# An antibody Fv against the helix and loops of a phage protein

The surface this antibody Fv covers belongs to a phage protein, and it has three parts: a short helix, a neighbouring loop rich in polar and charged side chains, and a stretch of strand with its flanking turns. All structures and binding effects described here are computational predictions, with no experimental measurements behind them.

Target sequence, possibly one domain of the protein: MAYSYEVVRPFVDAEDNKPYEVGDIYPTDITDERITQLLHADNRYNKQYIKLVVDSKNTKAELIEIAHKHGIEVSENDTKADILDTLEG

Starting design: VH: EVQLQQSGAEIVRSGASVKLSCAASGFTYTNILAHWVKQRPEQGLEWIGWISIGSGVTAYAPKFQGKATMTADTSSNTAYLQLSRLTSEDTAVYFCNGVVVEEGTYLLDYWGQGTTLTVSS VL: DVLMTQTPLSLPVSLGDQASISCRSSQSYVNSKAEIALEWYLQKPGQSPKLLIYKNSERASGVPDRFSGSGSGTDFTLKISRVEAEDLGVYYCFQVQDSYETFGGGTKLEIK

Folding the sequences together gives this model.
């Protein structure tokens, strides 16, 4: 199971005090709560700071697991290509 | 009519816990952030944290981790602040602030009336 | 953890004076493209705080144009061009850093 996070909006990270710029790689060892704050824009200004990055080297089962970890709805009836499009959304 | 109604004043023994509430009414928003702010007598404002009423997601100021626990009830549009192991340092007024921002503009910035907590020995 | 330092702690003025309140952040926006999420609040005696300025320089709805915010990097200023009695109280700067938020220590605007 392989994924990464890419910065899509500049910010100075409140937890490590490091500046991040668009295109930077953000650490994957973060809490589900932090994922919701940064990926799903659940923060004061309603802004998305990171995006999920996956590729076709993952199996369909791995992509479904990645989706569940990130609170993203997918169906086992979706094709692998559809799931990839949803995750990269 | 938009309102943030905070629970009434509390007098609580040192070492105990208390749970304060902030009920939002008259809102059509589903993504209200409830912001909790502490103000000790004759002191400034301290940010405790916020909780998203819709999702339950939180952020806490480091000073309040382990002291404060925020929860929410989406069906009643109510945010809660629980304070544990109370000491005299917790005697303060606690404000809630309901916030919704969209496209860089404040759609909602309402403050509750504050709840006075007194911790007795 | 971000620290917001306000000066002065107390600012005595005469009505009609210009007032200037400073706020310094321990977190720099220098060499960062991050949007400045600095706000100013006023708390009048016995009242809840009220938002005055957001995004460093944008006045909230209903705030008179005698209030203006400015600054960059680590240094930010709130100016009141002509102080009125209704402006008296404690002013707080406030910074949002992605999900975390910090108030300054406050500046009391009071009559000389």

HC and LC denote the binder's heavy and light chains, each numbered sequentially and not by an antibody convention. At the start, target Arg44 lies between the chains, hydrogen bonded to HC His35 and Tyr106 and salt bridged to LC Glu101. Its neighbour Tyr45 also meets both chains. HC CDR2 and LC CDR3 reach the helix, while LC CDR1 and CDR3 cover the strand around target Val12. Each candidate is made from the working design, the best so far, and compared with it.

## The target helix and the Arg44 loop

Candidate 1, LC N31F + LC S99R, ranks far worse than the starting design. LC Ser99, in CDR3, originally hydrogen bonds to target Arg34 and Gln37 on the helix, while LC Asn31, in CDR1, only grazes target Glu21. The candidate has no reliable pose, so its contacts are unknown. A long, positive arginine beside target Arg34 could cause both crowding and repulsion, though the phenylalanine may contribute too.

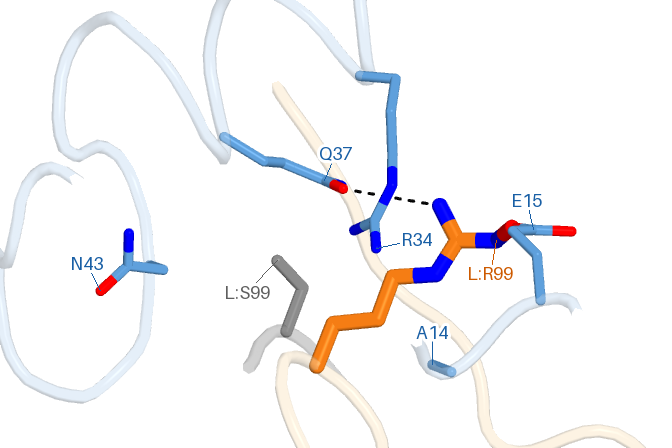
LC S99R near target Arg34 and Gln37, with the old side chain in gray, the new one in orange and target residues in blue. Here and below, any dashes link polar atoms that lie close in one sampled model; only those that persist from model to model count as bonds in the text.

Candidate 2 combines HC V99K + HC V101A and gives a large predicted loss. In the working design these CDR3 valines rest against target Arg44 and Tyr45, respectively. The new complex cannot be placed with confidence. Plausibly, lysine brings positive charge too near the arginine, while alanine offers the tyrosine ring less nonpolar surface.

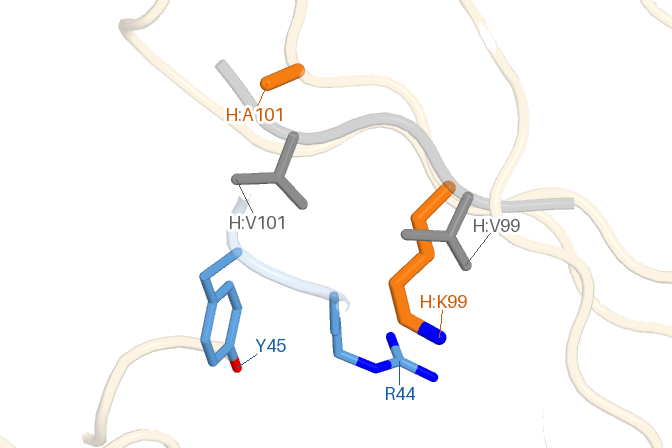
HC V99K + HC V101A laid onto the earlier design's pose, with target Arg44 and Tyr45.

With HC L33F + LC S32R, candidate 3 has much lower predicted affinity. Both changes lie in CDR1 loops: HC Leu33 packs against target Arg44, and LC Ser32 just brushes target Val12 and Glu21. No dependable pose emerges. A rigid aromatic ring may fit poorly in the leucine's space, but its effect cannot be separated from that of the new arginine.

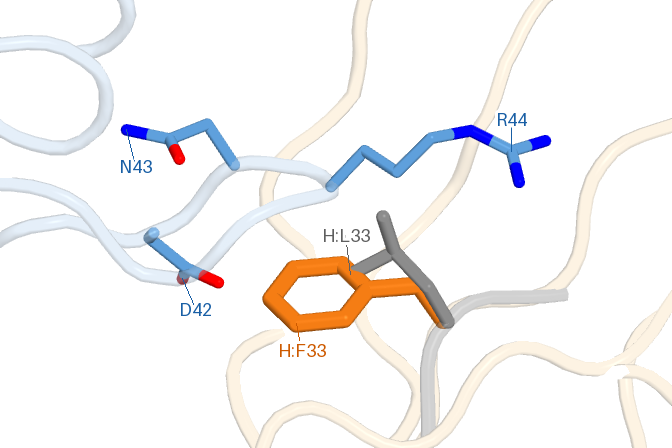
HC L33F laid onto the earlier design's pose, beside target Asp42, Asn43 and Arg44.

## LC CDR3

Candidate 4, LC S99T + LC E101F, is predicted to destabilize the complex. Its geometry is uncertain, which leaves us to reason from chemistry. Threonine retains a hydroxyl like the one LC Ser99 offers the helix, whereas phenylalanine cannot replace the salt bridge from LC Glu101 to target Arg44. Losing that charge pair is the likelier cause, although neither change is tested alone.

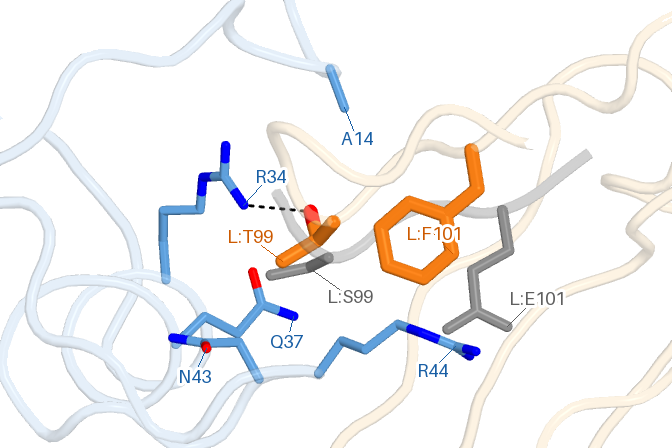
LC S99T + LC E101F with target Arg34, Gln37 and Arg44.

Candidate 5 makes the single change LC S99Q and ranks worse. Glutamine can donate and accept hydrogen bonds, as the serine does with target Arg34 and Gln37, but its polar group sits farther from the backbone. It may simply be too long for this spot, though there is no trustworthy pose to confirm that.

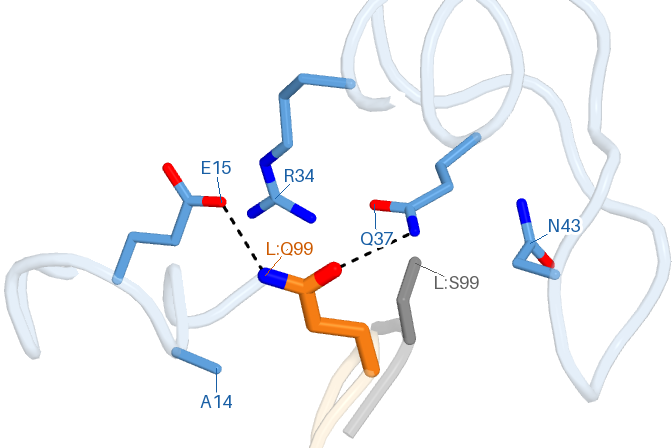
LC S99Q beside target Arg34, Gln37 and Asn43.

LC F94N, candidate 6, brings a predicted loss. LC Phe94 lies against target Arg44 in the working design, and the asparagine's contacts are unresolved. Arginine has a hydrocarbon stem and a flat guanidinium group, both of which pack well on an aromatic ring. A small polar amide probably makes a poorer wall for the pocket.

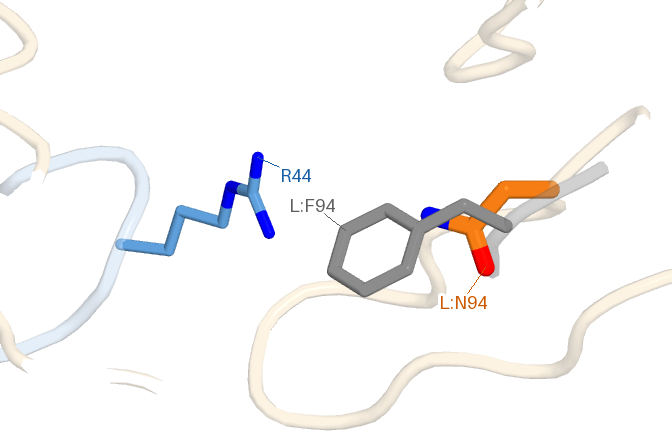
LC F94N next to target Arg44.

## HC CDR1 and the CDR3 loops

Candidate 7, HC L33Y + LC Q97F, ranks far worse. It replaces the leucine against target Arg44 and a CDR3 glutamine that both touches target Val12 and hydrogen bonds to its backbone. The prediction does not settle on a reliable arrangement. As in candidate 3, a ring at HC 33 is a possible culprit, but the added bulk at LC 97 could also matter.

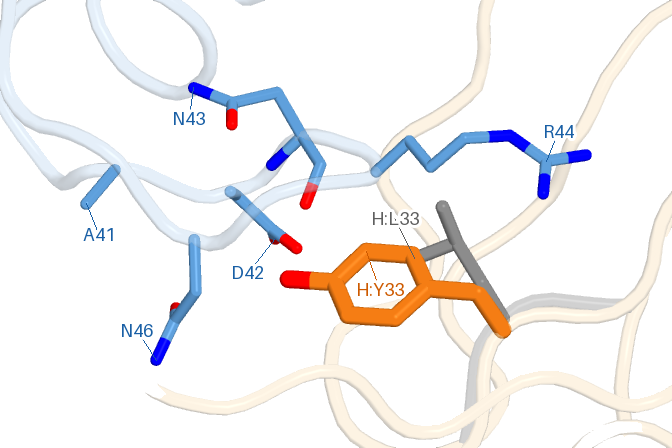
HC L33Y laid onto the earlier design's pose, near target Asp42, Asn43, Arg44 and Asn46.

Candidate 8, HC V101L + LC S99V, ranks better and replaces the starting sequence as the working design. HC Leu101 keeps the contact with target Tyr45 and extends to Asn46. LC Val99 still rests on target Gln37 but gives up the serine's hydrogen bonds. Elsewhere, LC Tyr41 gains a hydrogen bond to target Arg44, HC Tyr106 loses its contacts with target Arg44 and Tyr45, and LC Asp98 comes away from target Leu38.

The leucine's longer reach may cover the loop better, and compact valine may fit against the helix where glutamine and arginine seem not to. Neither change can take sole credit, but the hydrogen bonds at LC 99 are evidently dispensable in this combination.

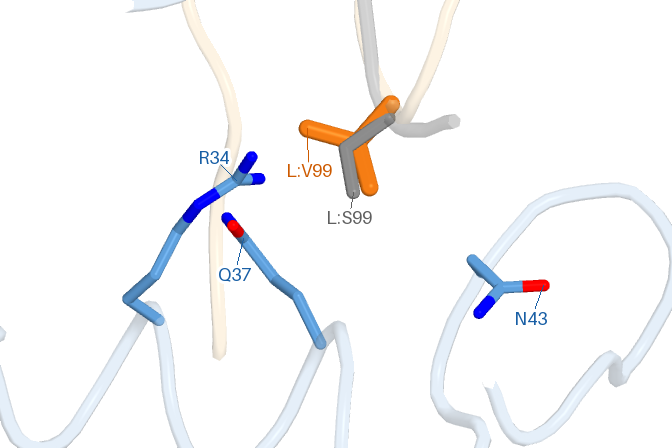
LC S99V with target Arg34, Gln37 and Asn43.

Predicted affinity is lower for candidate 9, HC L33M. In the working design, HC Leu33 now touches both target Asn43 and Arg44, whereas methionine keeps only Asn43. HC Val99 also loses its packing on target Arg44, and LC Tyr100 its hydrogen bond to target Glu15. New contacts from HC His35 and Tyr106 to the arginine apparently do not compensate. Since methionine is similarly hydrophobic, leucine's branched shape seems to matter.

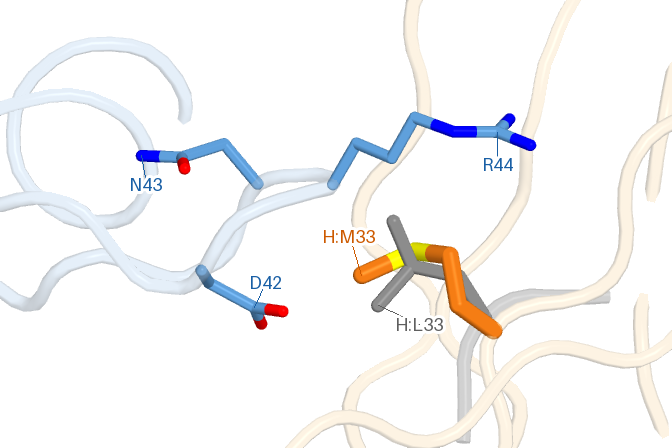
HC L33M beside target Asp42, Asn43 and Arg44.

Candidate 10, LC Q97L, leaves predicted affinity essentially unchanged and is not carried forward. Leucine preserves the glutamine's packing on target Val12 and Ala14 but loses the hydrogen bond to the Val12 backbone. Meanwhile, HC Asn31 gains a hydrogen bond to target Asp42, and LC Asp98 settles against target Ala14. Either the lost bond is worth little or these gains offset it.

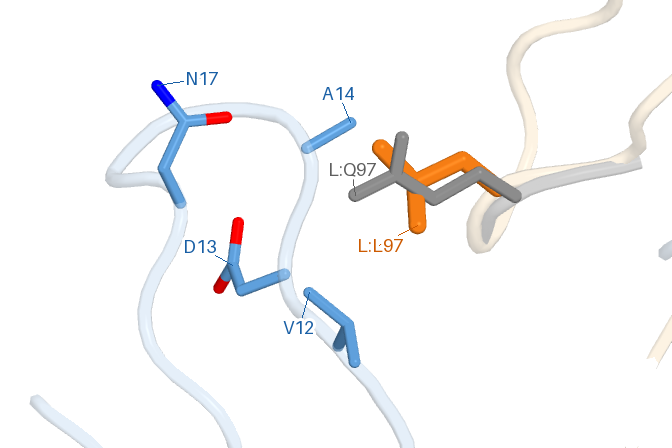
LC Q97L with target Val12, Asp13, Ala14 and Asn17.

## The rim of the interface

HC Y106E + LC Q27V gives candidate 11 a predicted gain, and both changes enter the working design. HC 106, in CDR3, has no persistent target contact before or after the change. In LC CDR1, Gln27 packs against target Val12, while the valine only skims Val12 and Asn17. Nearby, LC Gln97 gains a hydrogen bond to target Asn17, and LC Asp98 packs on target Tyr49 and bonds to it through its own backbone. HC Ser52 loses its hydrogen bond to target Asp42. The changed residues' own contacts do not explain the gain, which may arise indirectly through LC CDR3.

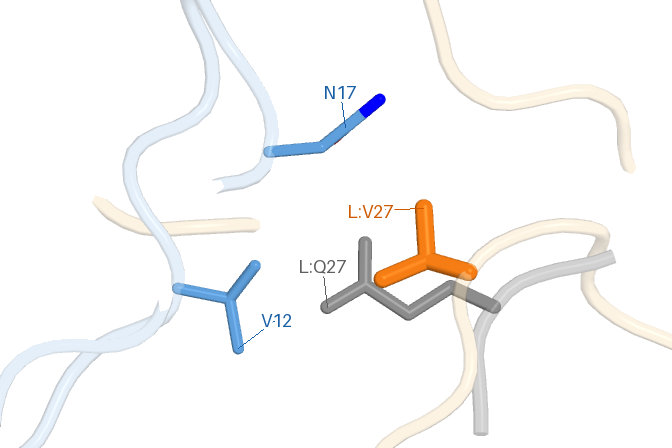
LC Q27V near target Val12 and Asn17.

Candidate 12, HC T58H, is predicted to stabilize the complex and becomes the working design. Like threonine, this CDR2 histidine hydrogen bonds to target Glu33 and, through its backbone, to target Gln37. HC Asn31 and Ser52 gain hydrogen bonds to target Asp42, while the LC Asp98 backbone loses its bond to target Tyr49. The benefit belongs to this one change, but its mechanism is an inference: imidazole may partner the glutamate better, or help seat the heavy chain against target Asp42.

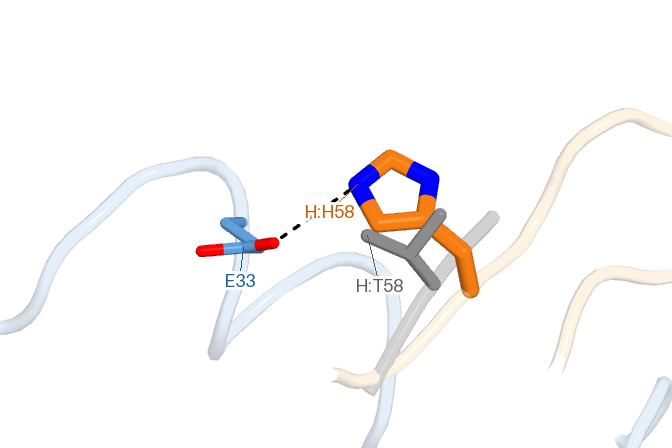
HC T58H beside target Glu33.

## The target loop from Asp42 to Tyr45

For candidate 13, HC L33F + LC V96A, the result is a large predicted loss. Phenylalanine contacts target Asp42 and Asn43 in place of the leucine's Asn43 and Arg44. In LC CDR3, Val96 packs against target Arg44, which alanine scarcely reaches. LC CDR1 also loses contacts with target Pro10, Val12 and Glu21, although the LC Gln97 backbone gains a bond to target Tyr49. Both changes strip packing from the arginine, a plausible shared cause.

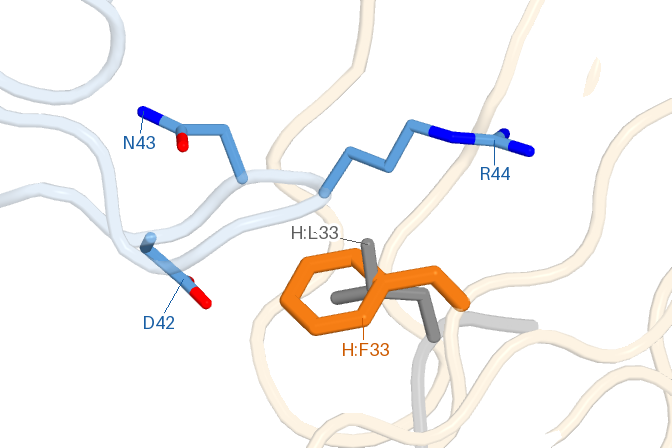
HC L33F with target Asp42, Asn43 and Arg44.

Candidate 14, HC S52D + LC Y54N, has far lower predicted affinity. HC Ser52, in CDR2, hydrogen bonds to target Asp42, whereas aspartate presses a like charge against it. The bond from HC Asn31 to that residue disappears too. Framework position LC 54 makes only glancing contact with target Tyr45 in either form, but LC Lys55 loses its packing there as LC Val96 gains some, and LC Lys33 loses its backbone bond to target Glu21. Repulsion between carboxylates is the simplest reading, though the framework change may add to it.

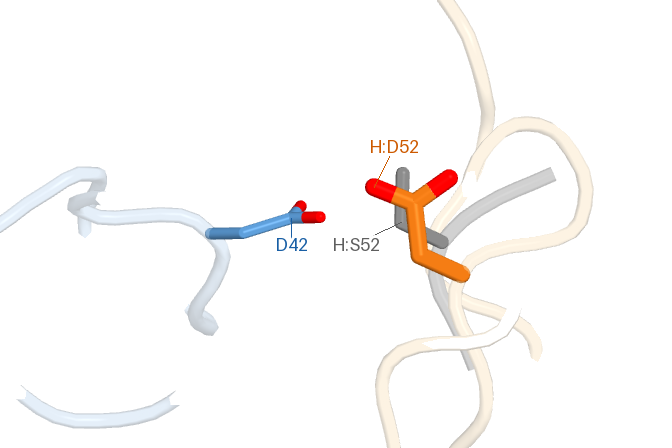
HC S52D next to target Asp42.

With HC S52N + HC L107I, candidate 15 ranks worse. The neutral asparagine touches target Asp42 and hydrogen bonds to its backbone, but HC Asn31 again loses its bond there. In CDR3, HC Leu107 spans target Arg44 and Tyr45, while isoleucine reaches only the tyrosine. Moving a methyl branch may thus loosen the arginine pocket, although the altered bonding at target Asp42 could equally be responsible.

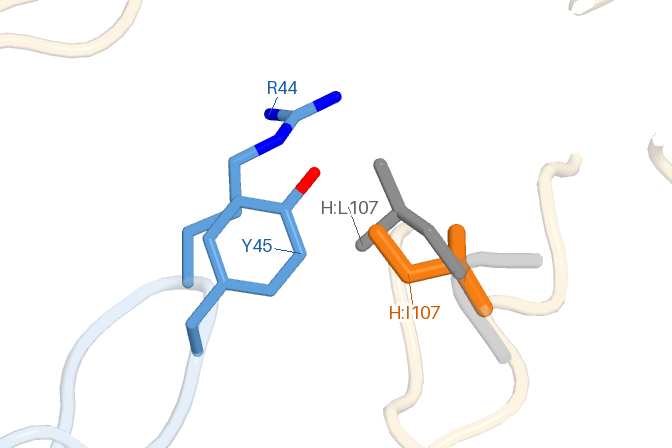
HC L107I with target Arg44 and Tyr45.

## The whole interface

The best design overall is candidate 12, which carries HC T58H + HC V101L + HC Y106E + LC Q27V + LC S99V. It ranks far better than the start, and its interface is predicted with confidence.

Final design: VH: EVQLQQSGAEIVRSGASVKLSCAASGFTYTNILAHWVKQRPEQGLEWIGWISIGSGVHAYAPKFQGKATMTADTSSNTAYLQLSRLTSEDTAVYFCNGVVLEEGTELLDYWGQGTTLTVSS VL: DVLMTQTPLSLPVSLGDQASISCRSSVSYVNSKAEIALEWYLQKPGQSPKLLIYKNSERASGVPDRFSGSGSGTDFTLKISRVEAEDLGVYYCFQVQDVYETFGGGTKLEIK

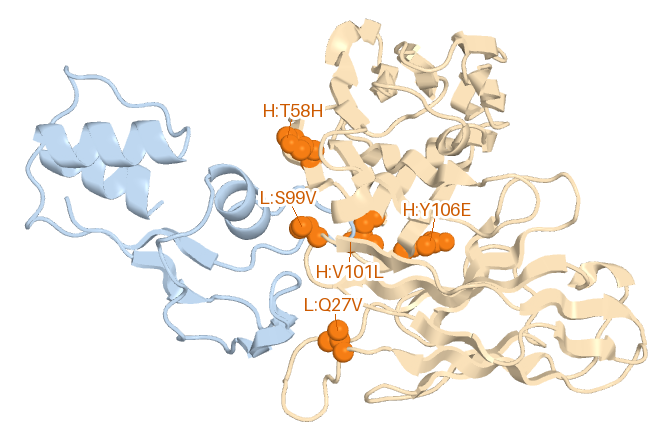
The whole final complex, with the target in pale blue, the binder in pale orange and side chains that differ from the start as orange spheres.

Above all, the predictions favor a closely fitted pocket for target Arg44. LC Glu39 and Glu101 supply negative charge, and HC His35 and LC Tyr41 supply hydrogen bonds. The walls are the aromatic LC Phe94 and the branched aliphatic HC Leu33, HC Val99, HC Leu107 and LC Val96. Beside this pocket, target Asp42 is best served by small, neutral hydrogen bond donors such as HC Asn31, Ser52 and Ser55.

Along the helix, the predictions favor histidine at HC 58, facing target Glu33. They also favor, as a pair, compact valine at LC 99 against target Gln37 and leucine at HC 101 over target Tyr45 and Asn46. The strand side appears more tolerant, with glutamine and leucine serving about equally at LC 97.

The changes to avoid on direct evidence are methionine at HC 33, asparagine at LC 94 and glutamine at LC 99. Paired changes also argue, less directly, against aromatic rings at HC 33, positive charge near target Arg34 or Arg44, negative charge near target Asp42, and removing the packing or the salt bridge that holds target Arg44.